The target is the autoproteolytic subunit of translesion error-prone DNA polymerase V from Nitrosomonadales.

Target sequence: MSPYGEKTSVIRVPASLKSDVLVYLEPFRKASSQDNNSTDAEFPQAISNPRPLPRPIYSGKILAGQSRFPSPAQDYEQKTLDLNDRFIANPPATFFFTVKGDSMIGAGIFDGATLIVDRSLRPKSSNIVIADVDGEWMVKRLYKRSGVIKLLSENPLNEPIVLKEGQELVIFGVVTYVINEAK

Starting binder sequence: MSEIFVKLLAKDYAEVIRKIARKIENGEEVTEEDLKNFKDLTDLVIEYIKENAEKGGLEYFLKLMAEN

In silico complex, binder last:
Amino acid sequence: MSPYGEKTSVIRVPASLKSDVLVYLEPFRKASSQDNNSTDAEFPQAISNPRPLPRPIYSGKILAGQSRFPSPAQDYEQKTLDLNDRFIANPPATFFFTVKGDSMIGAGIFDGATLIVDRSLRPKSSNIVIADVDGEWMVKRLYKRSGVIKLLSENPLNEPIVLKEGQELVIFGVVTYVINEAK
Amino acid sequence: MSEIFVKLLAKDYAEVIRKIARKIENGEEVTEEDLKNFKDLTDLVIEYIKENAEKGGLEYFLKLMAEN
Repeated sequence: MSPYGEKTSVIRVPASLKSDVLVYLEPFRKASSQDNNSTDAEFPQAISNPRPLPRPIYSGKILAGQSRFPSPAQDYEQKTLDLNDRFIANPPATFFFTVKGDSMIGAGIFDGATLIVDRSLRPKSSNIVIADVDGEWMVKRLYKRSGVIKLLSENPLNEPIVLKEGQELVIFGVVTYVINEAK
Repeated sequence: MSEIFVKLLAKDYAEVIRKIARKIENGEEVTEEDLKNFKDLTDLVIEYIKENAEKGGLEYFLKLMAEN
């Protein structure tokens, strides 16, 4: 079994680029994710080189009063959109989560939503993050300032989680996009 | 920045400003921790105002400050 859990092939790369190639491959290693019983091994990860699937995208904006809006068939710019290219900036660092519950509805994150999470981004205050607090995984808004970290629900009925001394906080990654099913 | 976030930010910012003002008025030392906290909050406030400059963000933030 390869360290990637799949068939591999041999390629030749310039010696000066070898370390860059190995850095690119590291997020794909199952051994690096699996050796410590990491929860990363259970999360769906983006494929690094997905098949292209470009689809037409209307270049204008849709407004109220549809009769006054050019039809998509008249869009002469003929732009395309591939969802993987558009929404996954760093595939080796990108993971997907399904939301359960309503603690983030004020941020437009509804039960059953799919979250696109990028582990290569450094979390900043006001980001929405996937966090692990003492083994409990959650999606929250990060409130971070000198000496203070709080994890805010985007639901007024929920109290913020204030990190106490001795608690373990691991921020898994930054939520970059939310996909809700239209209902 | 969400409504919940900016309300918390305004509350914390008002509290830090009042804490520092009270220390100065009472002749107490304004510590490096006080100033770092003030700076961190100020950076967040500036970020909020920049993001919401064309939506009346400053005016709204000042309203929130006045409520605390």

All structures and binding effects here are computed, not measured.

What does S2M do in the binder's opening loop?

Result: The modelled interface improves. Ser2 hydrogen-bonds to the target's Arg141 and Glu154, whereas Met2 gives up those bonds and rests against Ser126 and Arg141. The binder's Leu9 also gains contact with the target's Tyr143. A long, flexible side chain probably covers this surface better than a short one. This variant becomes the parent, the design that further changes build on.

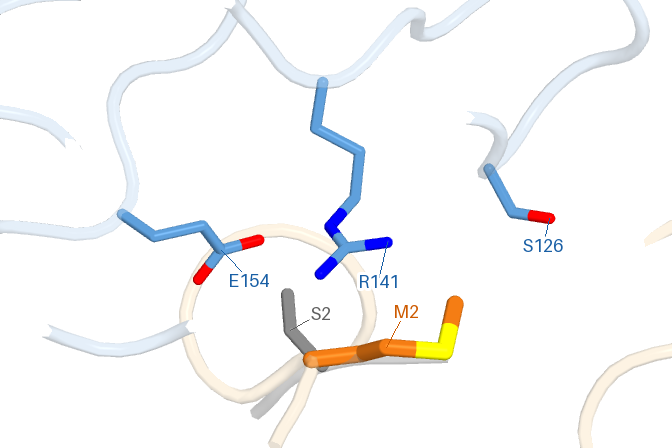
S2M near the target's Ser126, Arg141 and Glu154, with the old side chain gray, the new one orange and target residues blue. These views use one predicted model apiece and draw its polar contacts as dashes; the text follows the consensus of the predictions, so the two can differ.

How does D12Y/L44K, which alters both binder helices, compare?

Result: The calculation strongly disfavors it. In the parent, Asp12 hydrogen-bonds to the target's Tyr143 and forms a salt bridge with Arg145, while Leu44 touches Ser125. The variant cannot be placed reliably on the target. Losing the acid or adding a positive charge near a basic surface could each be responsible, so the parent stays.

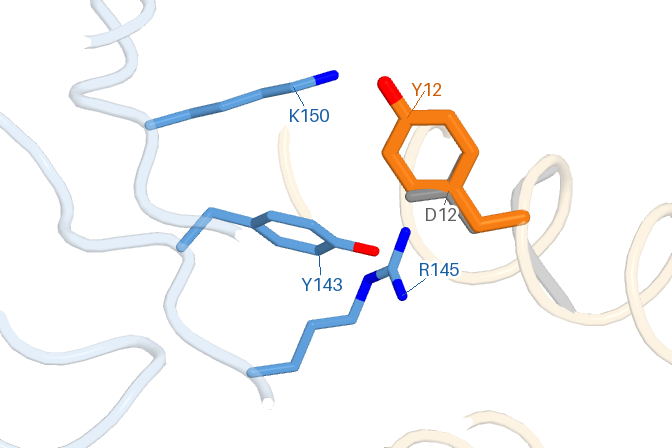
D12Y laid onto the parent's pose, with the target's Tyr143, Arg145 and Lys150.

What happens when E3D shortens an acid in the first helix?

Result: The modelled interface is essentially unchanged. Both glutamate and aspartate only graze the target's Glu154, so there is little to lose. The binder's Ile4 picks up a contact with the target's Asn155 to no evident benefit, and the change is not kept.

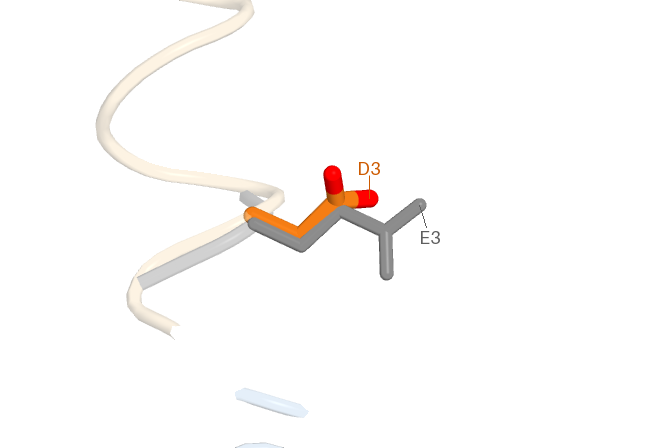
E3D, with no target residue close enough to be drawn.

What is the effect of M1K/D12W?

Result: The modelled interface deteriorates sharply. Met1 has no lasting contact with the target in the parent, while Asp12 engages Tyr143 and Arg145. No dependable binding position emerges for the variant, and it is dropped. Swapping a small acid for a bulky ring is the likelier cause, though Lys1 may contribute.

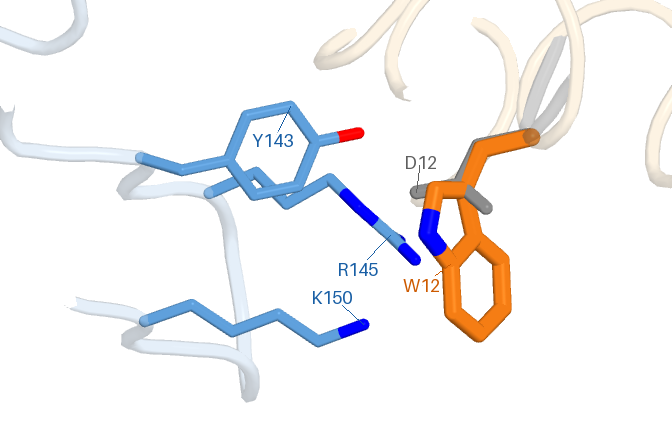
D12W laid onto the parent's pose, beside the target's Tyr143, Arg145 and Lys150.

Where does I4D/D40S leave the design?

Result: The calculation has no real preference, so the parent stands. Ile4 lies against the target's Glu154 and bonds to it through the backbone, while Asp4 merely brushes Leu152, Ser153 and Asn155. In the second helix, Ser40 keeps the hydrogen bond that Asp40 made to the target's Ser146 backbone and adds packing there. The binder's Asp12 also gains packing with Arg145, so losses and gains may cancel.

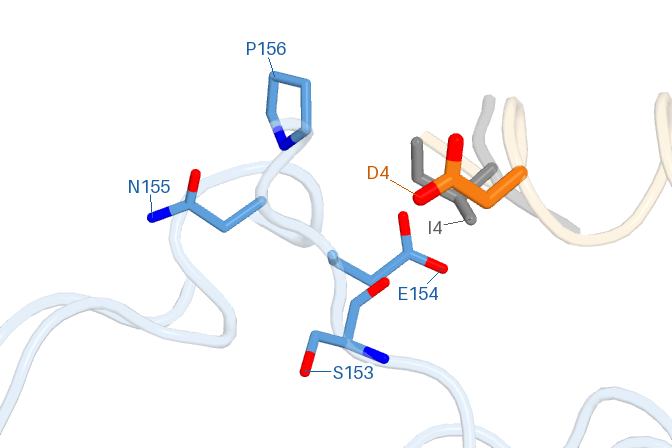
I4D beside the target's Ser153, Glu154, Asn155 and Pro156.

How does the binder fare with M2K/L41I?

Result: It comes out about level in the calculation and is not adopted. Lys2 covers the target's Ser126 and Arg141 as Met2 does and adds a hydrogen bond to Ser126, but brings a positive charge close to Arg141. Ile41, like Leu41, leans on the target's Arg145. Elsewhere, some packing is gained and the binder's Asp40 loses its bond to the Ser146 backbone. Both replacements retain a long or greasy side chain, which may explain the tolerance.

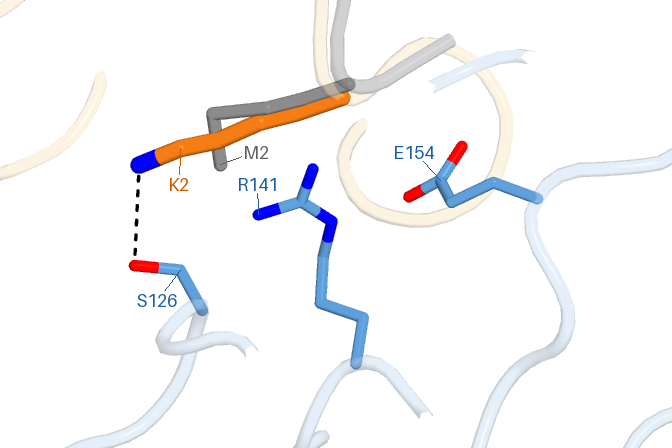
M2K with the target's Ser126, Arg141 and Glu154.

What about L41N, a polar residue of similar size at position 41?

Result: This change is disfavored by the calculation and left behind. Asn41 still touches the target's Arg145, but an amide is probably a poorer partner than leucine for the hydrocarbon stretch of an arginine. The binder's Asp40 also loses its bond to the Ser146 backbone. New contacts from the binder's Asn37 to Ser146 and Asp12 to Arg145 do not make up the difference.

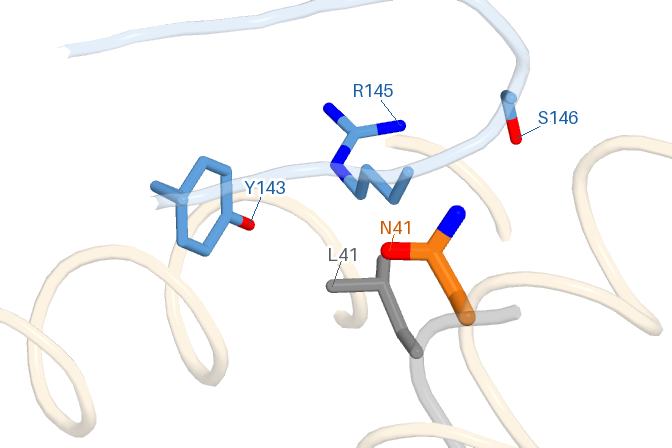
L41N among the target's Tyr143, Arg145 and Ser146.

Does K36T, in the second helix, make a difference?

Result: The modelled interface holds steady. Lys36 rests on the target's Ser146, which the shorter Thr36 hardly reaches. That contact appears to matter little, and the parent keeps its lysine.

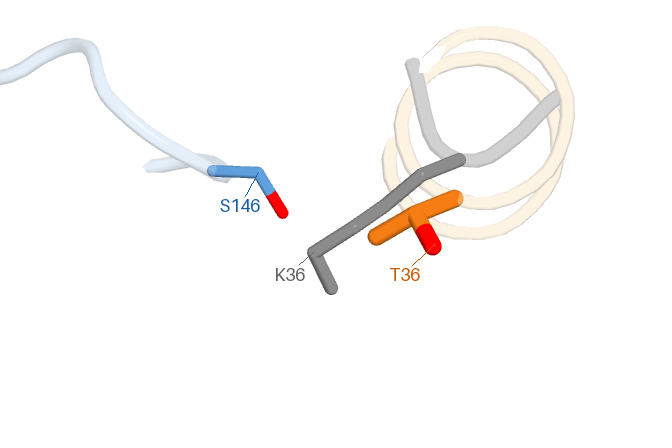
K36T next to the target's Ser146.

What comes of adding a hydroxyl with F5Y?

Result: The modelled interface improves greatly. The binder's Phe5 sits among the target's Ser125, Ser126, Arg141, Tyr143 and Leu152. Tyr5 preserves all that packing and adds a hydrogen bond to Ser125. The site seems to suit an aromatic ring with a polar tip, which reaches a partner that phenylalanine cannot bond with. This variant is the new parent.

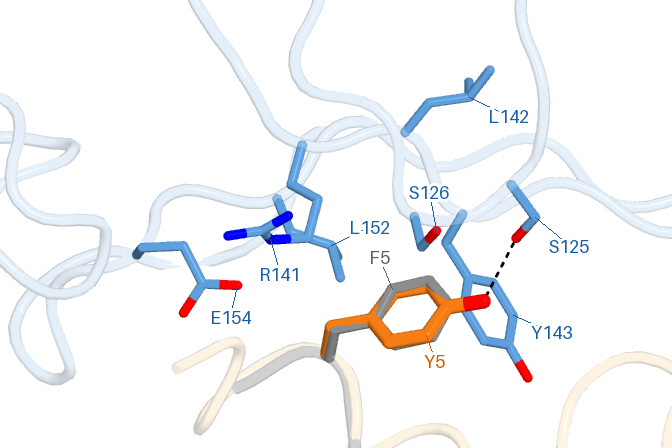
F5Y surrounded by the target's Ser125, Ser126, Arg141, Leu142, Tyr143, Leu152 and Glu154.

How does L44I, a swap between isomers, play out?

Result: The calculation disfavors it heavily, and Leu44 stays. Both side chains touch the target's Ser125 and Arg145, and the only loss is the distant backbone hydrogen bond between the binder's Ile4 and the target's Glu154. These contacts do not explain so large a drop. Isoleucine branches nearer the backbone, which might disturb how the helices sit.

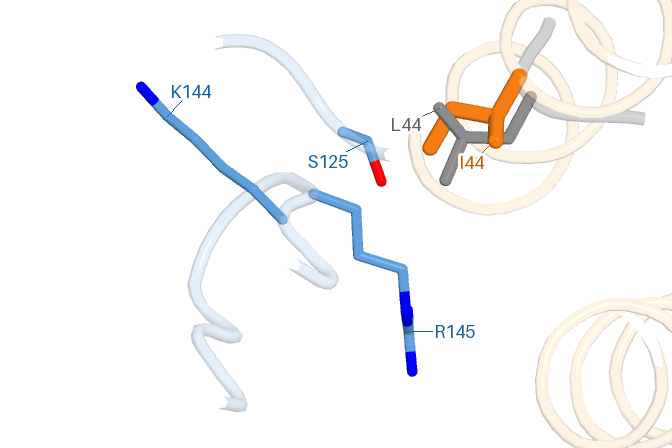
L44I with the target's Ser125, Lys144 and Arg145.

What follows when L9F puts a ring in the first helix?

Result: A large deterioration of the modelled interface rules it out. Leu9 nestles against the target's Tyr143, but with Phe9 the binder finds no convincing position. Although two aromatic rings can pair well, this spot may need leucine's size and shape.

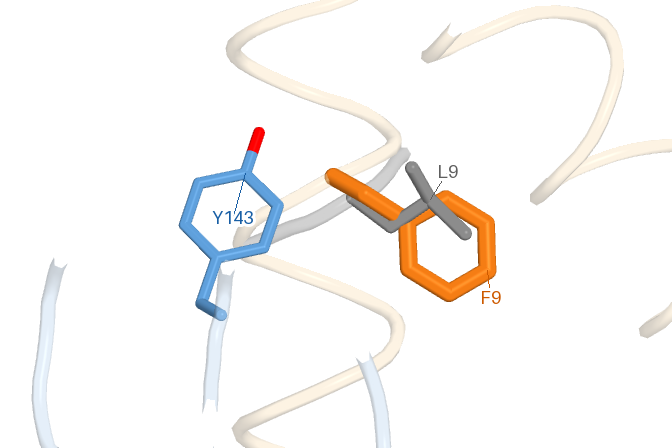
L9F beside the target's Tyr143.

What does E3D do now that the parent carries Tyr5?

Result: Again the calculation is indifferent. Either acid makes only glancing contact with the target's Glu154, consistent with a position at the margin of the interface. Glu3 remains.

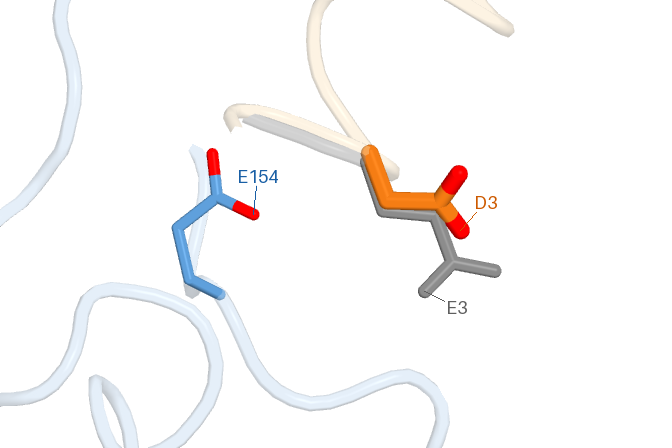
E3D near the target's Glu154.

How does the pair L9P/L41K turn out?

Result: The variant is strongly disfavored by the calculation and discarded. The two leucines pack against the target's Tyr143 and Arg145, respectively, and without them the binder's placement is uncertain. Proline tends to break a helix, and Lys41 would bring a like charge toward Arg145. Either could account for the drop.

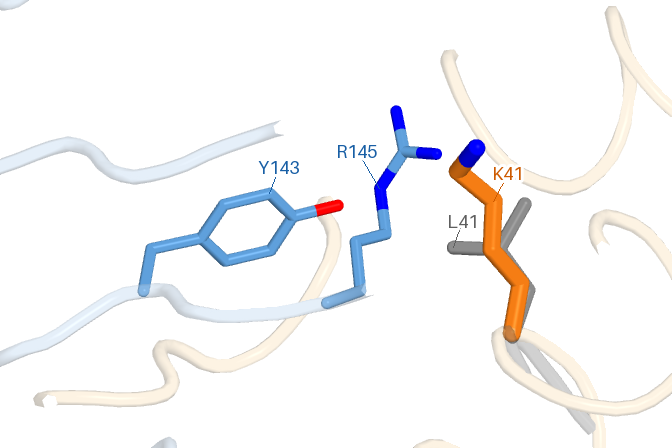
L41K laid onto the parent's pose, with the target's Tyr143 and Arg145.

What if E3Q removes the charge at position 3?

Result: The modelled interface is no better or worse. Gln3 makes a backbone hydrogen bond with the target's Glu154, which Glu3 scarcely touches. A new bond at this edge apparently adds little, and the parent is retained.

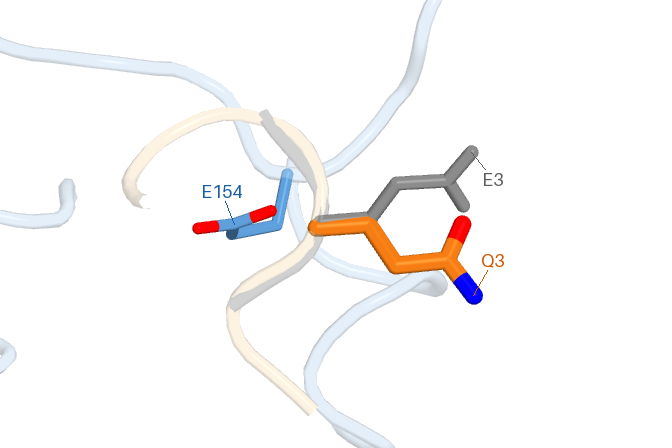
E3Q alongside the target's Glu154.

How do the two glutamates of Y5E/D12E affect the design?

Result: The modelled interface deteriorates severely. The parent's Tyr5 packs broadly and bonds to the target's Ser125, while Asp12 holds Tyr143 and Arg145. The variant has no trustworthy bound arrangement and is set aside. Losing the ring is the more obvious suspect, but the longer acid at position 12 may also fit poorly.

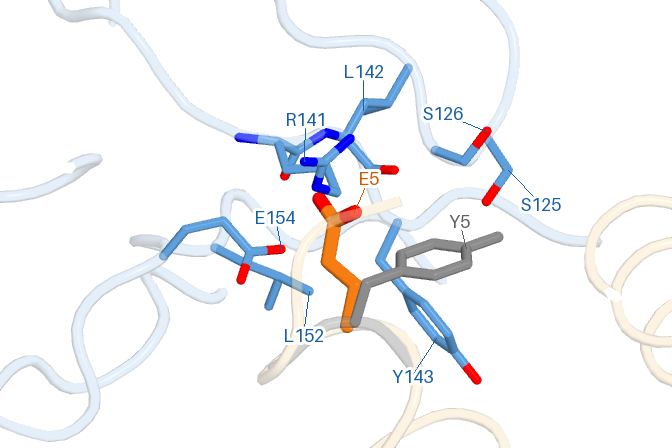
Y5E laid onto the parent's pose, with the target's Ser125, Ser126, Arg141, Leu142, Tyr143, Leu152 and Glu154.

What does N37E/D40S do in the second helix?

Result: The calculation favors it, and it becomes the parent. Asn37 only skims the target's Arg145 and Ser146, whereas Glu37 forms a salt bridge with Arg145. Ser40 keeps Asp40's bond to the Ser146 backbone and trades its other bond to that residue for packing. Arg145 also gains packing from the binder's Asp12 and loses it from Leu44. The new salt bridge is a plausible source of the gain, but neither change was tried alone.

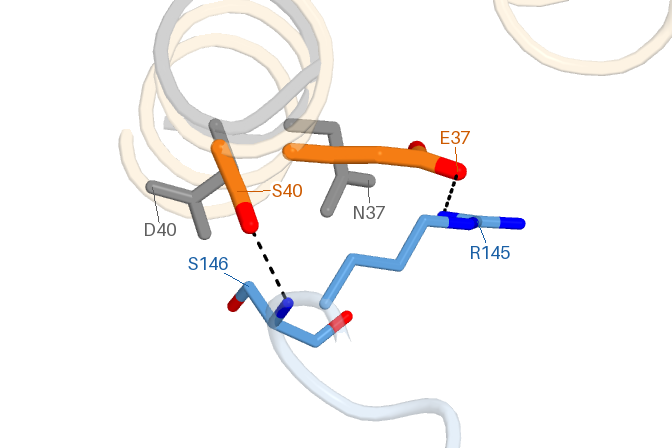
N37E/D40S with the target's Arg145 and Ser146.

The best design therefore carries S2M/F5Y/N37E/D40S. The calculation favors it by a wide margin over the start and places it confidently on the target.

Final binder sequence: MMEIYVKLLAKDYAEVIRKIARKIENGEEVTEEDLKEFKSLTDLVIEYIKENAEKGGLEYFLKLMAEN

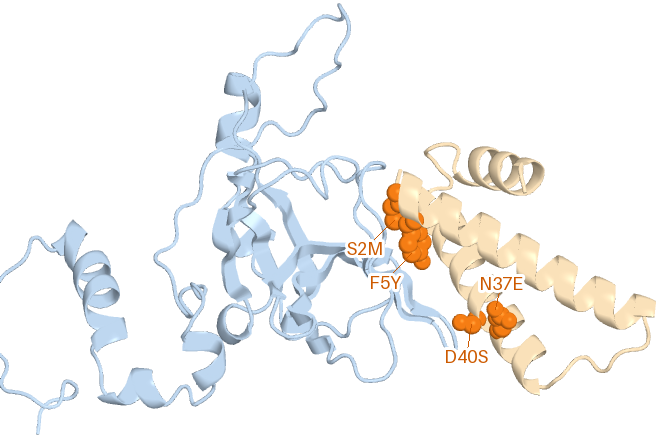
The final complex, with the target pale blue, the binder pale orange and side chains that differ from the start as orange spheres.

For this target, the predictions favor a tyrosine at binder position 5, its ring packed among the target's Ser126, Arg141, Tyr143 and Leu152 and its hydroxyl reaching Ser125. Around it, they favor a long side chain such as methionine at 2 and leucines at 9 and 44, while the untested Leu8 covers Tyr143 and Leu152. The target's Arg145 is best met by acids, Asp12 and Glu37, together with a hydrophobic residue at 41. Serine at 40 is enough to hold the Ser146 backbone, and positions 3 and 36 appear forgiving.

The predictions argue against Phe9, Asn41 and Ile44, each disfavored on its own. Replacing Asp12, removing the ring at 5, or introducing Pro9, Lys41 or Lys44 also looks risky, although those changes were only seen in combinations.